Side-chain preferences of a minibinder against a phage tail assembly chaperone

The surface that this 85-residue minibinder covers is a largely helical patch on a tail assembly chaperone protein from an unclassified member of the Caudoviricetes. Methionines, small hydrophobic residues and a histidine lie within the patch, with charged side chains around them.

Target sequence: MGIGLGEVEIKLMNAAGELQPVTLKPSLRATKLLSRNEGGLMATAQQIMNLNLDTFVRVIDLGVGFTEKGKEGLDQRVYDTGLAELSAPLVRFVHILINGGKPPKDSGEVDDEGEAGGNS

Starting binder sequence: NDDDEEKKLLKRLSKLSAKLEIVKRKYSKASKRIKIKMKNPHNPRNQRIIRRLQKINLRLLSIAIKIHEAMAATIRAIRRVRARM

This is the structural model for those sequences.
Amino acid sequence: MGIGLGEVEIKLMNAAGELQPVTLKPSLRATKLLSRNEGGLMATAQQIMNLNLDTFVRVIDLGVGFTEKGKEGLDQRVYDTGLAELSAPLVRFVHILINGGKPPKDSGEVDDEGEAGGNS
Amino acid sequence: NDDDEEKKLLKRLSKLSAKLEIVKRKYSKASKRIKIKMKNPHNPRNQRIIRRLQKINLRLLSIAIKIHEAMAATIRAIRRVRARM
Repeated sequence: MGIGLGEVEIKLMNAAGELQPVTLKPSLRATKLLSRNEGGLMATAQQIMNLNLDTFVRVIDLGVGFTEKGKEGLDQRVYDTGLAELSAPLVRFVHILINGGKPPKDSGEVDDEGEAGGNS
Repeated sequence: NDDDEEKKLLKRLSKLSAKLEIVKRKYSKASKRIKIKMKNPHNPRNQRIIRRLQKINLRLLSIAIKIHEAMAATIRAIRRVRARM
């Protein structure tokens, strides 16, 4: 999905009404800024699951690293794209931030430090 | 035919939404317990409880991602059926 490790690709509506791919990149800055909110990154994920538009916009802004001009109208773009379309990749991105910028192990895998090799 | 397909998709979406609500409720309960234990974060018992609750919430996020993906796919399928009339 994303281009690099821990990166998440989403699609955002542009002014022409077309979906454009953009990449959310994990960063210490995004983690710090989102952690300032009460409840930290866990609360951020909860707000995404609850379809809080402002949180969608903030997570995308911090994940992409928009300039001041680049983020003008981002709330409209997110609304036009659809919160239901963006929920899964944004929850995944916040989960990656919680995991130190690395994709978490899914599919029931746990922290098995006893495993000698990796599973593929 | 298309009317029956739309009804099945809408029912699937409703079931997925109900599953997500259960996940969200469990996540919220664990988060509230974490917040309480974080008031005394130097207590080693609280540290262990917080770590356990955080692991539960990370599993719930993984489940929520799959539910959200299924819901988005179902919504796209509904749109395709409606476009066919």

All structures and binding effects described here come from prediction rather than measurement. Each mutant is made from, and compared with, the template, meaning the best design so far, which is initially the starting binder. Mutations are always in the binder, and the residues they contact belong to the target.

The first mutant combines Ser28 to Thr and Ser31 to Arg in helix 1 with Leu61 to Ile in helix 2. Ser28 grazes target Gln46, Ser31 has no regular partner, and Leu61 lies against Ala45, Met49, Val91 and His95. This variant will presumably bind on par with the template. Thr28 and Arg31 both hydrogen-bond to Gln46, and Arg31 also meets Met42 and Ala43, but Ile61 loses Met49 and Val91. Gains and losses may cancel, and the mutations are not kept.

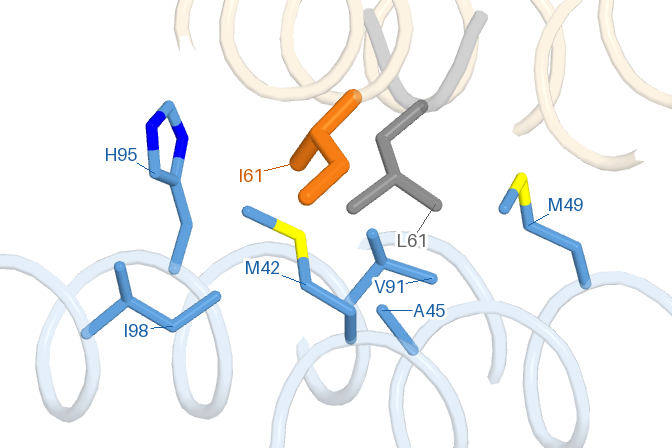
Leu61 to Ile, with the old side chain in gray, the new one in orange, and target Met42, Ala45, Met49, Val91, His95 and Ile98 in blue. Only one of the repeated predictions is pictured each time, with dashes for its possible hydrogen bonds; a bond that most other predictions lack is treated as absent in the text.

The next mutant changes Gln54 to Asp, Ile65 to Gln and Glu69 to Asp, all in helix 2. Gln54 touches target Met42, Ile65 covers Val91 and Arg92, and Glu69 meets Ala88 and forms a salt bridge with Arg92. Predicted binding is sharply down, and the binder cannot be placed reliably. Lost hydrophobic contact and a shorter reach toward Arg92 could both contribute.

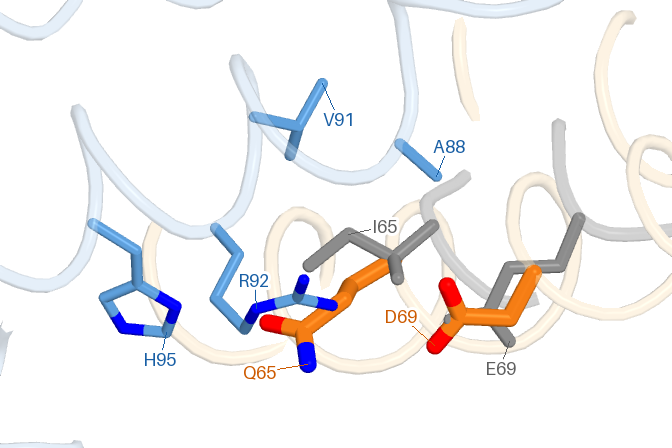
Ile65 to Gln and Glu69 to Asp beside target Ala88, Val91, Arg92 and His95.

Arg59 to Glu reverses a charge at a helix 2 position without lasting target contact. In the model, binding holds. The glutamate also finds no partner, which probably explains the indifference, and the template stays.

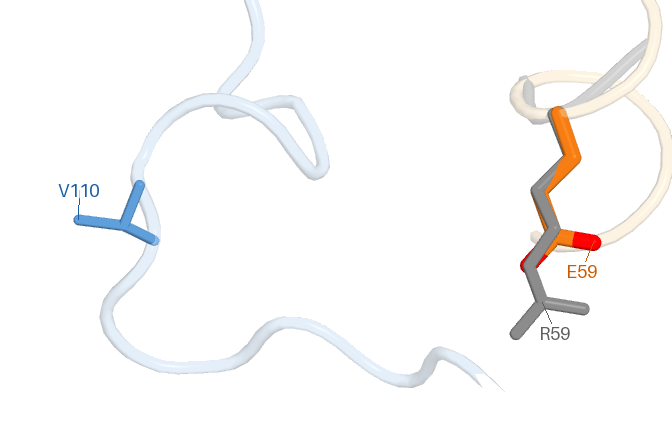
Arg59 to Glu, shown with target Val110.

Lys66 to Arg alters another helix 2 residue that does not engage the target. After this mutation, the binder is expected to bind as before. The arginine only brushes target Asp106 and Ser107, apparently too lightly to matter, and is not retained.

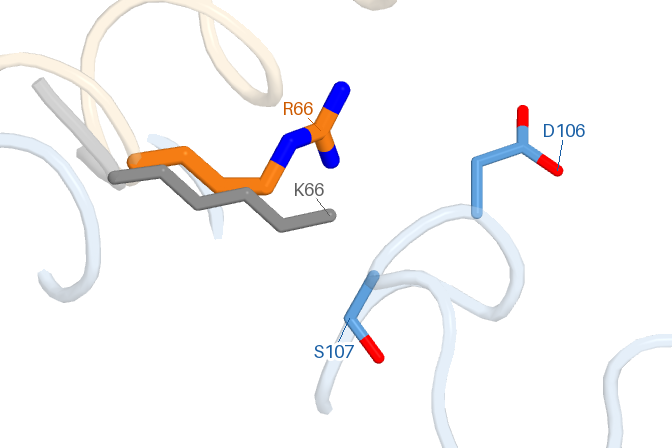
Lys66 to Arg near target Asp106 and Ser107.

Glu69 to Val replaces the side chain that touches target Ala88 and pairs with Arg92. On this prediction, the mutation would weaken binding. Valine keeps only a marginal contact with Ala88, so the cost plausibly comes from losing both the salt bridge and some packing.

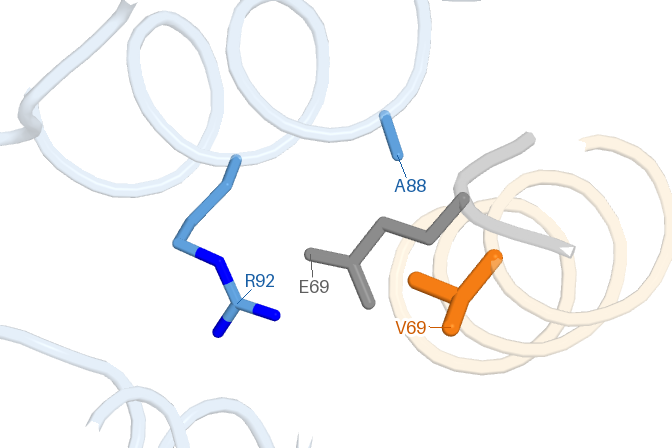
Glu69 to Val beside target Ala88 and Arg92.

Arg79 to Ile, farther along helix 2, changes a residue that forms a salt bridge with target Glu85. Affinity is estimated to be close to that of the template, which remains in place. Ile79 has no consistent contact, but binder Arg76, already paired with Glu85, now also rests against it. The second arginine may therefore be redundant.

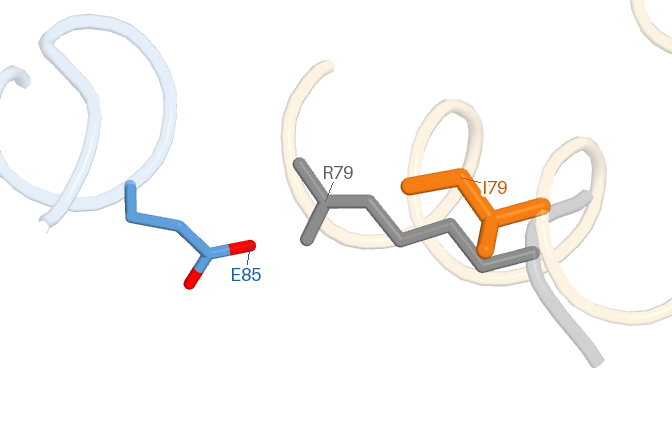
Arg79 to Ile, shown with target Glu85.

Lys66 to His, His68 to Thr and Arg76 to Asn come together in helix 2. Lys66 is unengaged, His68 lies against target Ser87 and Ala88, and Arg76 pairs with Glu85. This variant is predicted to bind more weakly than the template. The binder shifts, with His66 still unengaged, Thr68 keeping both neighbors and Asn76 losing Glu85. The missing salt bridge is a reasonable suspect, although its effect is not isolated.

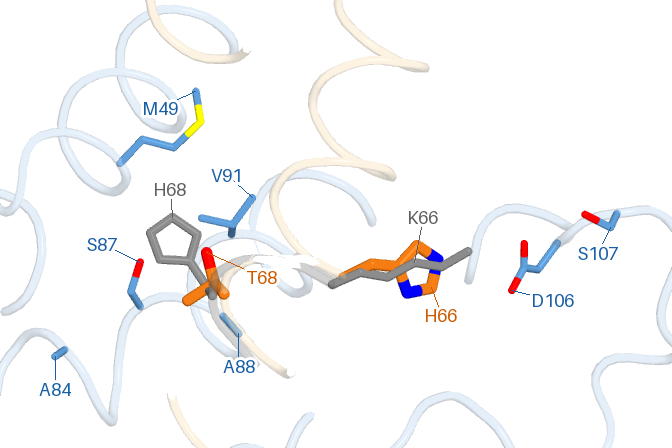
His68 to Thr and Lys66 to His with target Met49, Ala84, Ser87, Ala88, Val91, Asp106 and Ser107.

Another mutant joins Lys24 to Thr in helix 1 with Leu61 to Ser and Ser62 to Lys in helix 2. Lys24 touches target Met49 and hydrogen-bonds to Asn50, Leu61 occupies the patch around Ala45 and Val91, and Ser62 hydrogen-bonds to Asp106 in a target loop. Computed binding falls steeply, and no dependable arrangement of the complex emerges. A small polar residue at position 61 probably suits its hydrophobic surroundings poorly, though the other mutations may add to the damage.

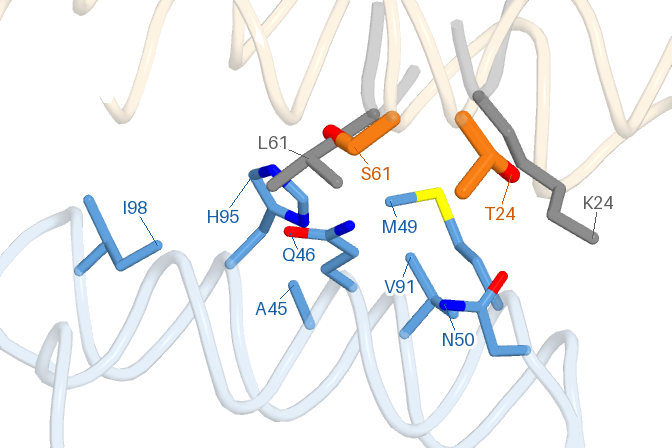
Leu61 to Ser and Lys24 to Thr with target Ala45, Gln46, Met49, Asn50, Val91, His95 and Ile98.

Ser62 to Ala, Ala64 to Lys and Glu69 to Met all fall in helix 2. Ser62 bonds to target Asp106, Ala64 skims Met49, and Glu69 contacts Ala88 and Arg92. Modelled binding worsens greatly, leaving the new contacts uncertain. Two polar interactions become impossible, and the long, charged lysine may crowd Met49.

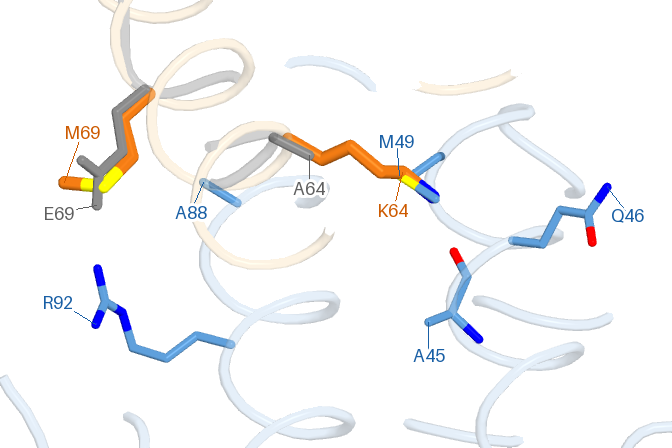
Glu69 to Met and Ala64 to Lys, laid onto the template's pose, with target Ala45, Gln46, Met49, Ala88 and Arg92.

Ile65 to Asp puts a short acidic side chain where isoleucine covers target Val91 and Arg92. After this mutation, the binder is expected to bind more loosely. Asp65 forms a salt bridge with Arg92 but loses Val91, which suggests that the charge pair does not repay the lost hydrophobic contact.

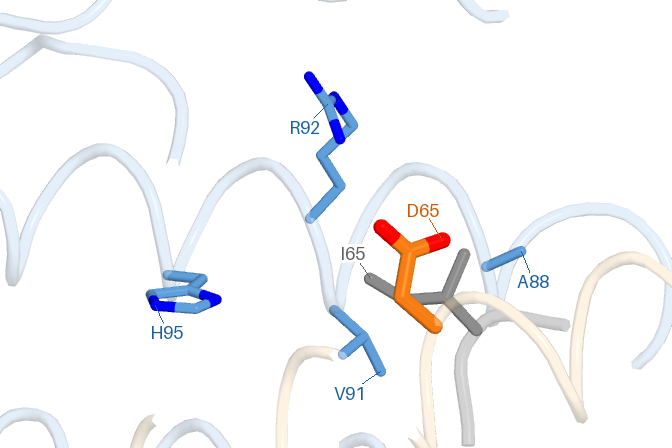
Ile65 to Asp beside target Ala88, Val91, Arg92 and His95.

Ser62 to Lys, Glu69 to Phe and Arg76 to Lys change the partners of target Asp106, Arg92 and Glu85, respectively. On this prediction, they would make binding far weaker. The binder has no trustworthy placement, so contacts cannot identify the cause. Phenylalanine cannot form a salt bridge, and lysine may be too long for position 62.

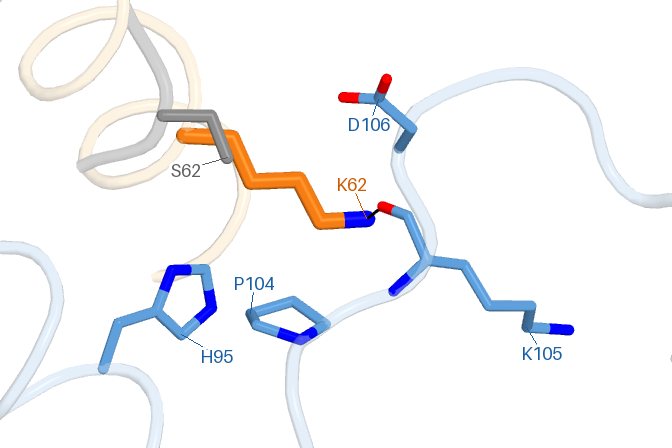
Ser62 to Lys near target His95, Pro104, Lys105 and Asp106.

Lys55 to Tyr introduces an aromatic ring at a helix 2 position with no regular target partner. Affinity is estimated to be near the template's. Tyr55 is likewise unengaged, although the binder shifts and its Ser62 meets target Ser107. The mutation is not carried forward.

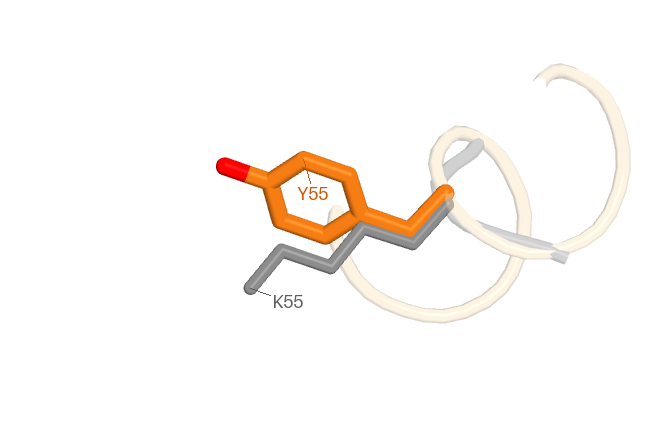
Lys55 to Tyr, with the old binder laid onto the new pose and no target residue close enough to draw.

Leu61 to Thr changes only the residue seated among target Ala45, Met49, Val91 and His95. This variant is predicted to bind far more weakly than the template, and it finds no reliable position on the target. Threonine is probably too small and polar for this patch. That reading agrees with the earlier combinations, in which the Ile61 mutant holds its ground and the Ser61 mutant does not.

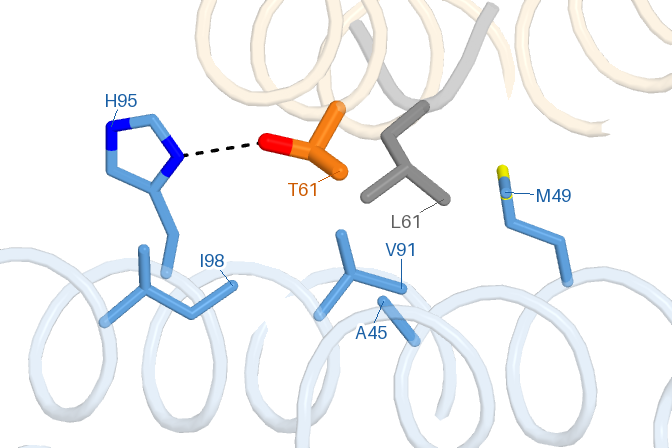
Leu61 to Thr among target Ala45, Met49, Val91, His95 and Ile98.

Tyr27 to His in helix 1 accompanies Leu58 to Glu and Arg76 to Leu in helix 2. Tyr27 lies across target Met42, Gln46 and Met49 and hydrogen-bonds to the Met42 backbone. Leu58 touches Met42, His95 and Ile98, while Arg76 pairs with Glu85. Predicted binding drops heavily, with no credible complex to inspect. A shorter ring, a charge beside hydrophobic residues and a lost salt bridge are all possible causes.

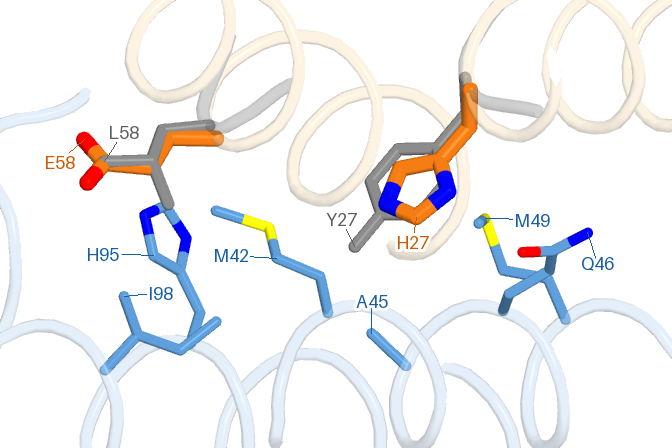
Tyr27 to His and Leu58 to Glu, laid onto the template's pose, with target Met42, Ala45, Gln46, Met49, His95 and Ile98.

Leu58 to Ser places a small hydroxyl-bearing side chain where leucine meets target Met42, His95 and Ile98. In the model, binding improves. Ser58 gives up the packing but hydrogen-bonds to His95, and binder Ile34 comes against target Met42 as binder Gln54 and Asn57 leave it. A small, uncharged residue may satisfy the histidine while letting the helices settle differently. This mutant becomes the template.

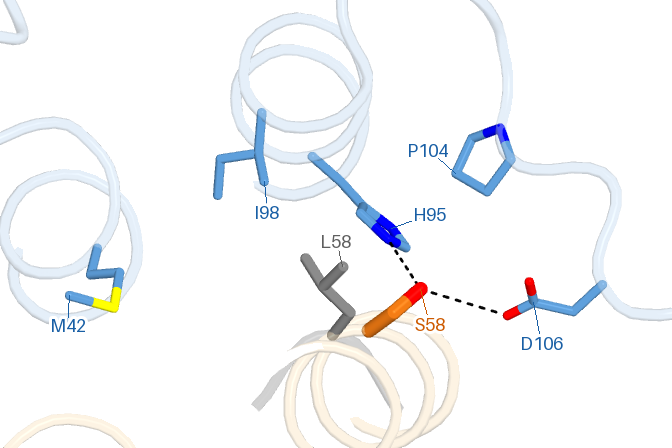
Leu58 to Ser with target Met42, His95, Ile98, Pro104 and Asp106.

Ser62 to Thr, Ile65 to Glu and His68 to Leu are then made together. In this template, Ser62 grazes target His95, Ile65 covers Val91 and Arg92, and His68 rests on Ser87 and Ala88, hydrogen-bonding to the serine. After these mutations, the binder is expected to bind more tightly. Thr62 lightly touches His95 and Asp106, Glu65 meets Ala88 and forms a salt bridge with Arg92, and Leu68 spans Ser87, Ala88 and Val91. Meanwhile, binder Glu69 loses its bridge to Arg92 and binder Leu61 loses Met49. The contrast with Asp65 may reflect glutamate's longer reach, or Leu68 taking over the cover of Val91, but no single mutation can be credited. All three enter the template.

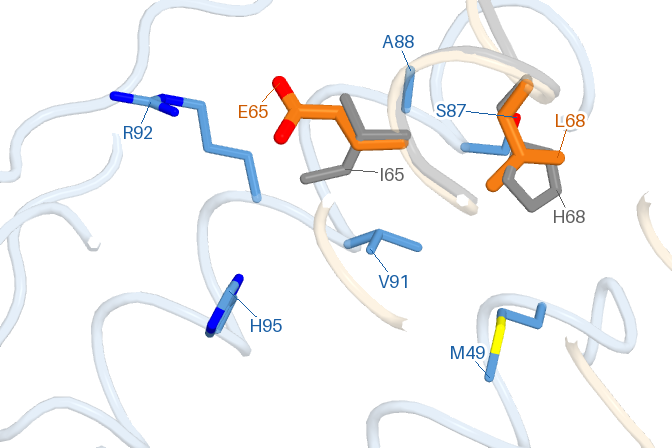
His68 to Leu and Ile65 to Glu with target Met49, Ser87, Ala88, Val91, Arg92 and His95.

Thr62 to Val exchanges a hydroxyl for a methyl group on a residue that skims target His95 and Asp106. On this prediction, binding would be essentially no different. Valine brushes the same residues and Ser107, suggesting that the hydroxyl contributes little here. The template keeps threonine.

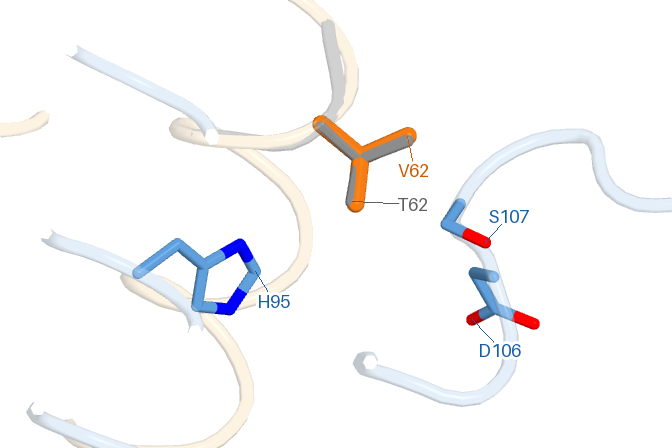
Thr62 to Val near target His95, Asp106 and Ser107.

The best design overall thus carries Leu58 to Ser, Ser62 to Thr, Ile65 to Glu and His68 to Leu. It is predicted to bind far better than the starting binder, and its interface is modelled with confidence.

Final binder sequence: NDDDEEKKLLKRLSKLSAKLEIVKRKYSKASKRIKIKMKNPHNPRNQRIIRRLQKINSRLLTIAEKILEAMAATIRAIRRVRARM

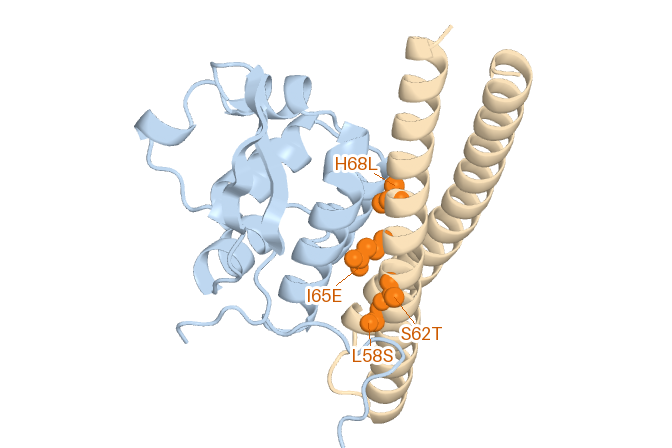
The final complex, with the target in pale blue, the binder in pale orange and the side chains that differ from the start as orange spheres.

Against this target, the predictions favor hydrophobic cover flanked by well-placed polar partners. On binder helix 2, that means a large aliphatic residue at 61 against target Ala45, Val91 and His95, and serine at 58 bonding to His95. Leucine at 68 over target Val91 is favored in combination with glutamate at 65 facing Arg92, while position 62 accepts threonine or valine. Binder Arg76 retains its bridge to target Glu85, and binder Lys24 and Tyr27 cover the target helix from Met42 to Asn50, although none of these three is tested alone. The substitutions tried at binder positions 55, 59, 66 and 79 matter little on their own. The predictions argue against a small polar residue at 61, aspartate alone at 65, and combinations that leave target Arg92 without an acidic partner or replace binder Arg76.